# Designing a minibinder for a DUF6285 domain

The site on this DUF6285 domain-containing protein from Pseudomonadota poses a mixed chemical problem. Its helices display leucine, methionine and other nonpolar side chains among arginines, a lysine and acidic residues. A binder has to cover the greasy surface while accommodating the charges around it.

Target sequence, possibly one domain of the full protein: MINQPDGAALLDVARRTLMEQLLPVLPPDEAYAARMVARAMGIAARELQQGPAYHTDTASAIARFLQQAGLGDLPADERTLDRLIRERRLSEQDQPALAELLMALTRRKLALSNPRFPS

Starting minibinder, 72 residues: SSEKEEAGQLIEALEGMAKEKPEDAELQLGIKPDSPEKKKFFKVAKKAKKLVKKGKLEKAFRILAKFFDEIQ

Co-folded model of the target and the binder:
């Protein structure tokens, strides 16, 4: 990574400042939005702590699946994958690999929200 | 049977997030608190868990993925 302080550390400072200094003085009807911002910072910090390989591994897994499905020229991201599923553009022979991919992506999301979520 | 067990645990963890961590559920799953989408999610998750018990993991995760795309 390029610099210090790193992005995860900056996000942790911002999150703590929001939770400790701002949230207690906000009106109750804005507390959900503030907690949502704090949770987003925590998720982003944990994602950054995974390192560059984490992002590369996700995109690579989607790309490999799309290549196998004959769709390798499409963007290797979740939005593309979800659209293909909704539009029923994936063949029946691709369904087992799709399930494995979707389980892996689900596992990653859960781990970002709960760092003790396993394996 | 290990894959079947993991699939069930993943779906239950998603349900737990939706019940206990509404901010995370909105951020990561698109499920707004106190919404029709939240009620629909639990119905879809229940169906997905039944499919996992039958060994139909592909269909289970496909209906979940379709639901998440529909609410985006």
């Amino acid at each position: 990574m390029i610099n210090q302080p790193d992005g995860a550390a900056l996000l942790d400072v911002a999150r703590r400042t929001l939770m400790e200094q701002l949230l207690p003085v906000l009106p109750p009807d804005e507390a959900y939005a503030a907690r949502m911002v704090a949770r987003a910072m925590g998720i982003a910090a944990r994602e950054l702590q995974q390192g560059p390989a984490y992002h590369t591994d996700t995109a690579s897994a989607i790309a490999r699946f799309l290549q196998q499905a004959g769709l390798g020229d499409l963007p290797a991201d979740e939005r593309t994958l979800d659209r293909l599923i909704r539009e029923r553009r994936l063949s029946e022979q691709d369904q087992p690999a799709l399930a494995e991919l979707l389980m892996a992506l689900t596992r990653r999301k859960l781990a970002l929200s709960n760092p003790r979520f396993p394996s | 049977s290990s894959e079947k067990e993991e699939a069930g645990q993943l779906i239950e963890a998603l349900e737990g997030m939706a019940k206990e961590k509404p901010e995370d559920a909105e951020l990561q799953l698109g499920i707004k608190p106190d919404s029709p989408e939240k009620k629909k999610f639990f119905k879809v998750a229940k169906k997905a868990k039944k499919l996992v018990k039958k060994g139909k993991l592909e269909k289970a995760f496909r209906i979940l993925a379709k639901f998440f795309d529909e609410i985006q």

Each candidate mutates the current lead, the best binder so far. All structures and binding effects here are computed predictions, and none is an experimental result.

## Candidate 1: D69->Q

D69, in binder helix 4, forms a salt bridge with target R86 but lies against the similarly charged D82. With glutamine, the modelled interaction gets much weaker. No reliable binding position emerges, so the cause is uncertain, though losing the bridge may outweigh any relief from repulsion.

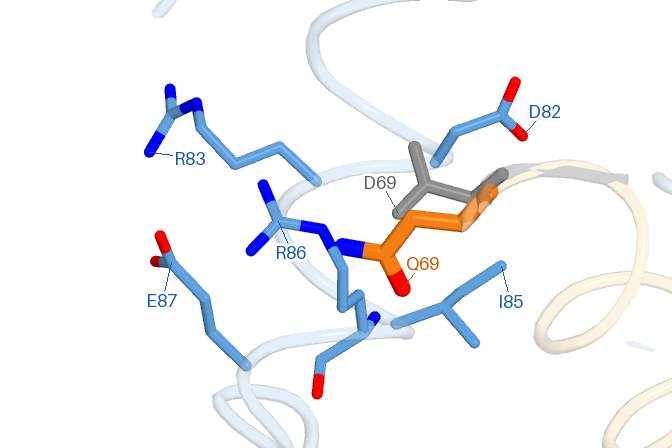
D69->Q overlaid on the earlier pose, with the old side chain gray, the new one orange and target residues, including D82 and R86, blue. The close-ups each come from a single predicted structure, whose polar contacts are dashed; a bond that most other predictions lack is treated as absent in the text.

## Candidate 2: Q28->R

In helix 2, binder Q28 touches target I43 and K109, and hydrogen bonds to S113 and the K109 backbone. Arginine sharply weakens the modelled interaction. The binder cannot be placed with confidence, perhaps because a longer, positive side chain cannot reproduce the amide's bonds beside a lysine.

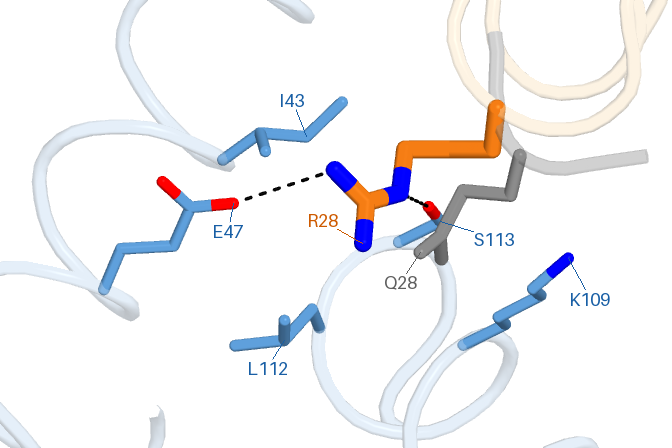
Q28->R near target I43, K109 and S113.

## Candidate 3: P33->Q

P33 sits in a binder loop, resting on target Y32. The modelled interaction becomes far weaker with glutamine. Q33 only grazes the tyrosine, and binder P22 loses its packing and backbone hydrogen bond there too. Proline's rigidity may hold this region in shape.

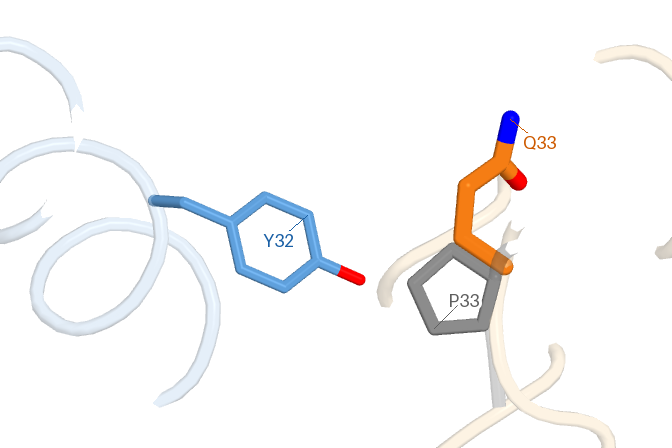
P33->Q beside target Y32.

## Candidate 4: L10->V

Binder L10, in helix 1, nestles against target M103, R107 and F117. Valine leaves the modelled interaction much weaker. There is no dependable pose to inspect, but valine is shorter and less favorable in helices, and either could spoil the fit.

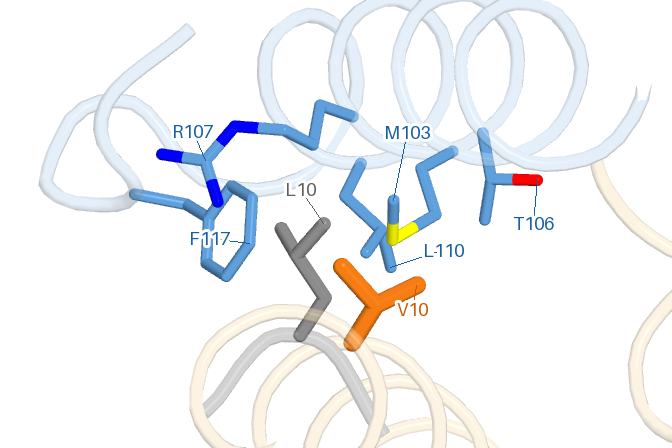
L10->V among target M103, R107 and F117.

## Candidate 5: A13->K

A turn further along, binder A13 meets target L110 and F117. When it becomes lysine, modelled binding weakens greatly. The binder's placement is unresolved, plausibly because a long, charged side chain does not suit this close nonpolar contact.

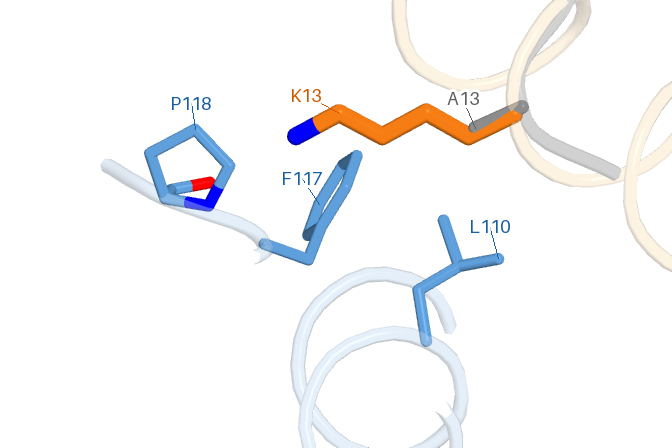
A13->K overlaid on the earlier pose, near target L110, F117 and P118.

## Candidate 6: D24->T

D24, in binder helix 2, makes a salt bridge with target R39 and a hydrogen bond to S113. The modelled interaction gets weaker with threonine. T24 hardly reaches either partner, suggesting that a neutral hydroxyl cannot stand in for the carboxylate.

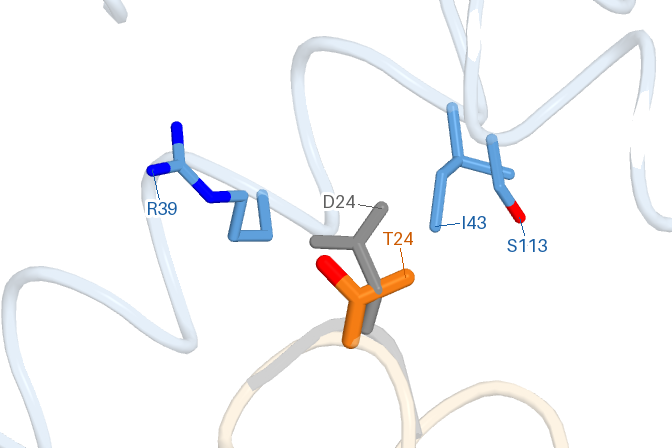
D24->T with target R39, I43 and S113.

## Candidate 7: E23->L

Neighboring binder residue E23 lies across target Y32, R35, M36 and R39, pairing its charge with R35. Leucine makes the modelled interaction far weaker. It touches the same residues without the salt bridge, while binder P22 and P33 lose contact with target Y32. Packing alone seems insufficient here.

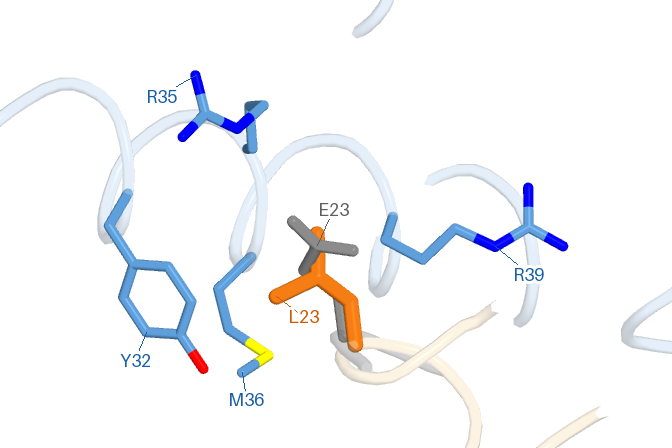
E23->L against target Y32, R35, M36 and R39.

## Candidate 8: E3->K

Near the start of helix 1, binder E3 sits close to another negative residue, target E100. With lysine, the modelled interaction gets stronger. K3 contacts E100 and forms a salt bridge, so the gain probably comes from turning repulsion into attraction. This candidate replaces the starting design as the current lead.

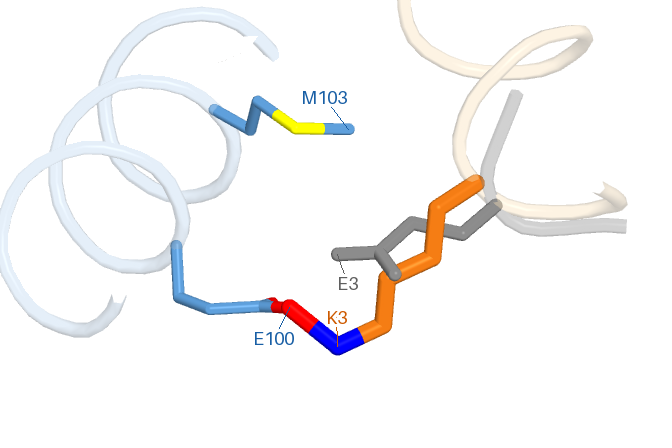
E3->K near target E100 and M103.

## Candidate 9: E23->D

This mutation shortens binder E23, the partner of target R35, by one carbon while keeping its charge. The result is a much weaker modelled interaction. D23 touches target M36 and R39 but misses R35 and Y32, and binder P22 and P33 also let go of Y32. Reach appears to matter along with charge.

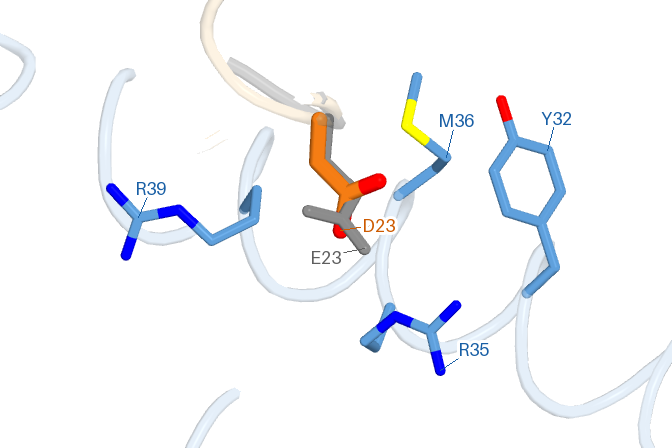
E23->D with target Y32, R35, M36 and R39.

## Candidate 10: A65->F

A65, in binder helix 4, offers a methyl group to target I85. Phenylalanine strengthens the modelled interaction. Its ring reaches target L102 and L105, likely filling nonpolar space that alanine leaves open. Binder Q28 also gains a backbone hydrogen bond to target K109, and binder F61 meets target T106. The current lead now carries K3 and F65.

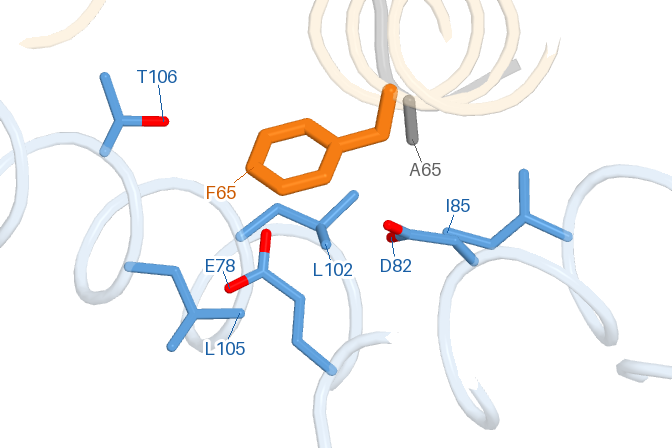
A65->F among target I85, L102 and L105.

## Candidate 11: L27->F and E58->T

Binder L27, in helix 2, contacts target M36, R39 and A40, while binder E58, in helix 4, touches target Q95, P96 and A99. Together, the mutations weaken the modelled interaction.

F27 adds target I43, and T58 hydrogen bonds to the target's Q95 backbone. However, binder A13, E23 and Q28 lose packing with target F117, R39 and I43, respectively. The new contacts may come at the expense of existing ones, but neither mutation can be blamed alone.

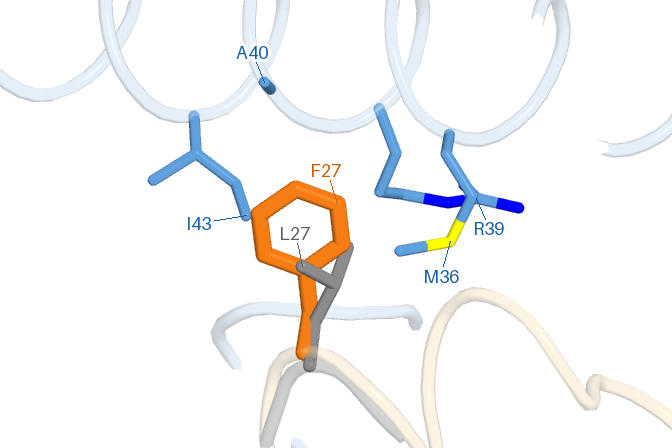
L27->F beside target M36, R39, A40 and I43.

## Candidate 12: E6->D

In helix 1, binder E6 leans on target M103 and forms a salt bridge with R107. The modelled interaction is essentially unchanged by aspartate. D6 scarcely reaches either residue, so those contacts may contribute little. The current lead keeps E6.

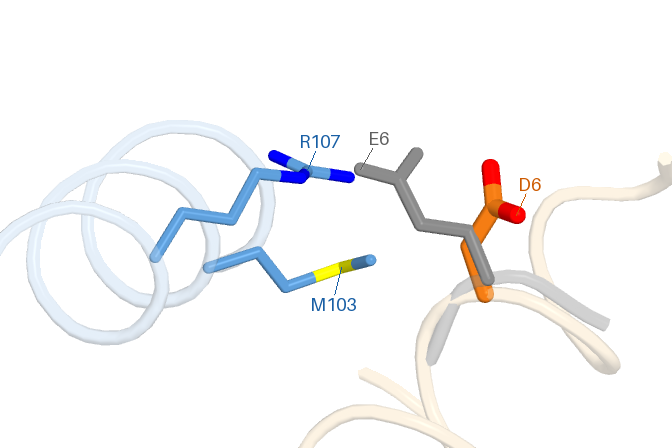
E6->D near target M103 and R107.

## Candidate 13: L10->A

Alanine replaces the binder leucine that meets target M103, R107 and F117. Modelled binding falls off steeply. As with valine, no trustworthy pose results, consistent with smaller side chains leaving this patch underfilled.

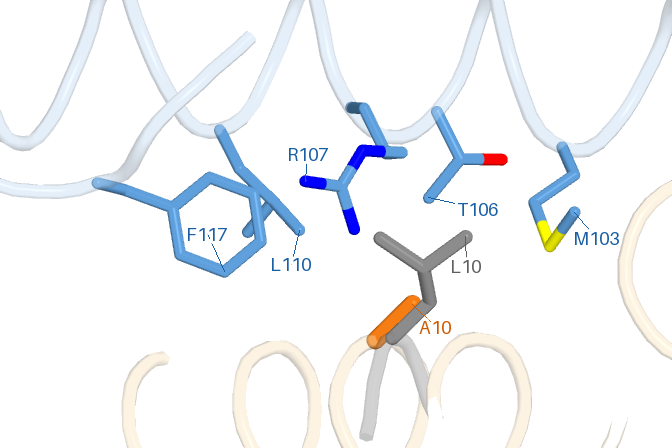
L10->A facing target M103, R107 and F117.

## Candidate 14: F65->M

Binder F65 rests against target L102 and L105. Exchanging it for methionine makes the modelled interaction much weaker. M65 retains only L102, binder M17 leaves target L110, and binder D24 and Q28 lose hydrogen bonds to target S113 and K109, respectively. A broad, rigid ring may seat the binder better than a flexible chain or a methyl group.

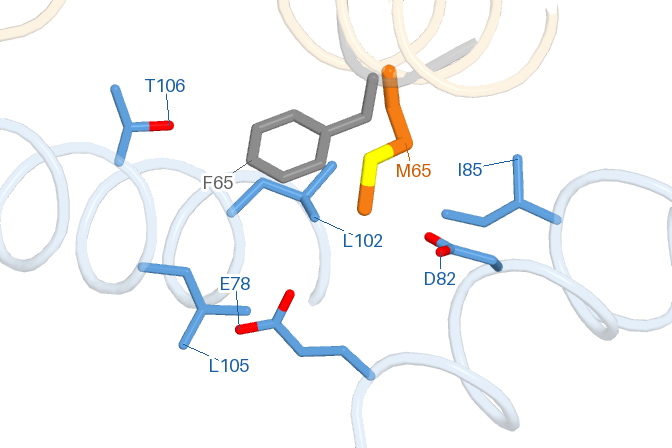
F65->M near target I85, L102 and L105.

## Candidate 15: F68->R and D69->Q

In binder helix 4, F68 has no consistent target contact, while D69 bridges to target R86 beside the acidic D82. With both mutated, the modelled interaction gets stronger, and this candidate becomes the current lead.

R68 forms a salt bridge with target E78, despite lying against the positive K109. Q69 hydrogen bonds to target E78 and R79, and binder F65 gains contact with target E78 and L81. Better use of this acidic patch may explain the gain. D69->Q alone greatly weakens predicted binding in the starting design, so context seems to matter, but no candidate isolates R68.

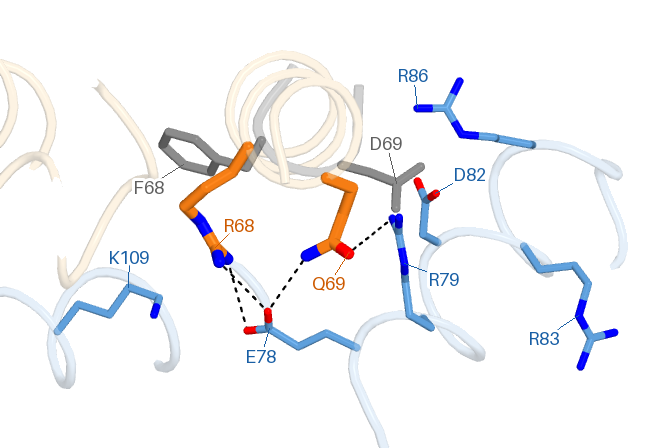
F68->R and D69->Q with target E78, R79, D82, R86 and K109.

## Candidate 16: E26->M

E26, in binder helix 2, hydrogen bonds to target Y32 and touches M36. Methionine gives a far weaker modelled interaction. It keeps M36 but loses the hydrogen bond, and binder P22 separates from Y32. Gains elsewhere, including a salt bridge from binder R68 to target D82, apparently cannot compensate.

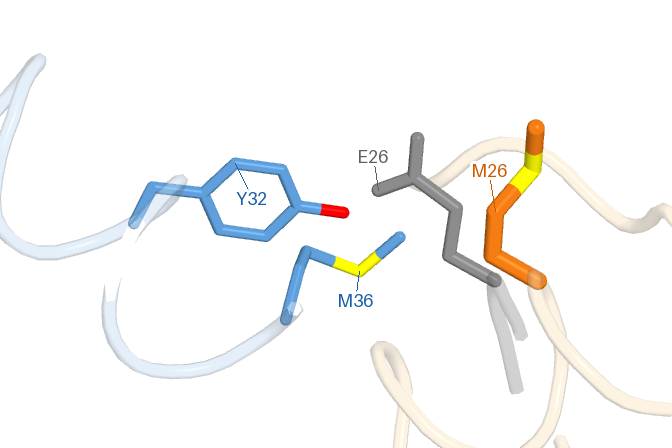
E26->M beside target Y32 and M36.

## Candidate 17: E23->W

Tryptophan replaces the binder glutamate that pairs with target R35 and lies over Y32, M36 and R39. The modelled interaction weakens. W23 keeps the packing and hydrogen bonds to the Y32 backbone, but the salt bridge disappears, as do the hydrogen bonds from binder P22 and E26 to Y32. Of the residues tried here, only glutamate seems to combine the necessary charge and length.

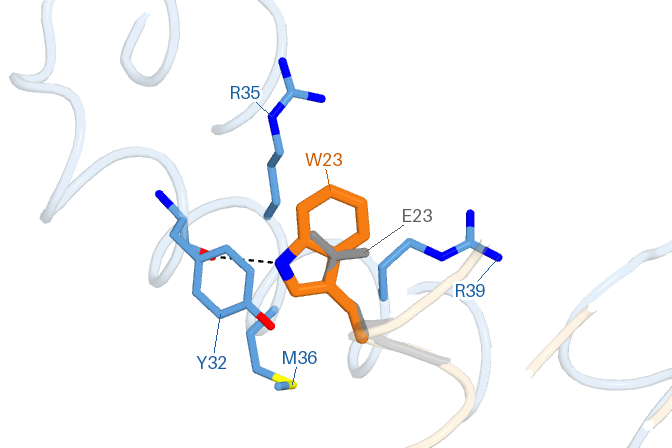
E23->W against target Y32, R35, M36 and R39.

## Candidate 18: L10->F

Binder L10, still against target M103, R107 and F117, becomes aromatic. The modelled interaction gets much weaker. F10 trades target F117 for T106, binder A13 and L14 both lose target L110, and L14 also loses T106. The ring probably pushes its neighbors off the surface, suggesting that this position tolerates neither more nor less bulk than leucine.

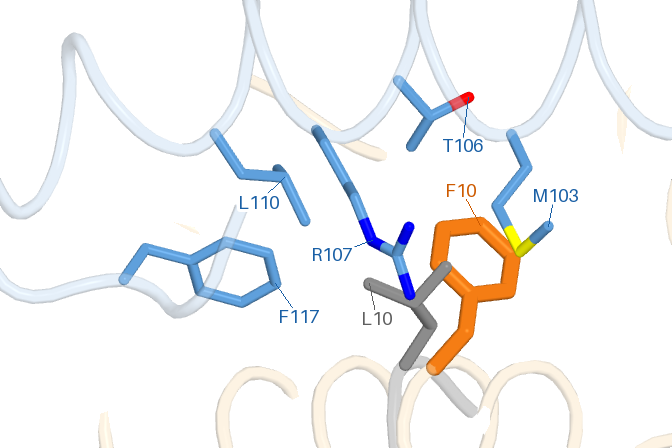
L10->F among target M103, T106, R107, L110 and F117.

## The final design

The best design overall is candidate 15, carrying E3->K, A65->F, F68->R and D69->Q. Its modelled interaction is much stronger than the starting design's, and its interface is confidently predicted.

Final sequence: SSKKEEAGQLIEALEGMAKEKPEDAELQLGIKPDSPEKKKFFKVAKKAKKLVKKGKLEKAFRILFKFRQEIQ

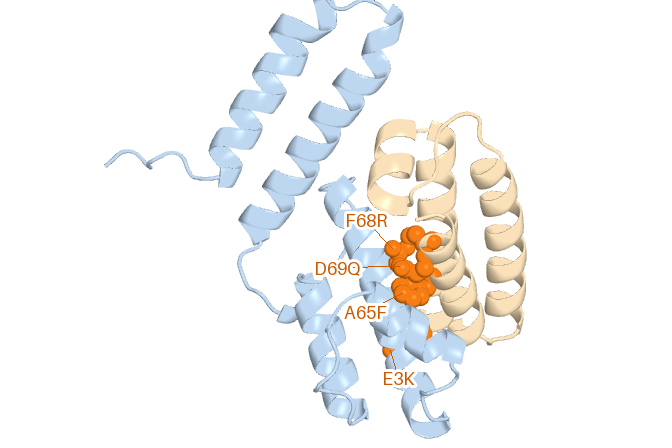
The final complex, with the target pale blue, the binder pale orange and side chains that differ from the start as orange spheres.

## What this target wants from a binder

The predictions favor closely fitted nonpolar side chains. Binder L10, A13, L14 and M17 cover the target surface around M103, L110 and F117, with leucine preferred at 10 and alanine over lysine at 13. Binder F61 and F65 meet the region around target L102, where phenylalanine at 65 does better than alanine or methionine.

Around helix 2, they favor precise polar contacts: binder E23 with target R35, binder D24 with target R39, and binder Q28 with target K109 and S113. Binder P22, E23, E26 and P33 surround target Y32, and every candidate that loosens this grip has weaker predicted binding.

Near the target's acidic residues, the models prefer lysine at binder position 3, facing E100, and arginine with glutamine at 68 and 69, taken together, facing E78. Binder position 6 accepts either acid. The changes to avoid are resizing L10, putting a long charged residue at 13, shortening E23, and giving up helix 2's salt bridges or hydrogen bonds for nonpolar bulk.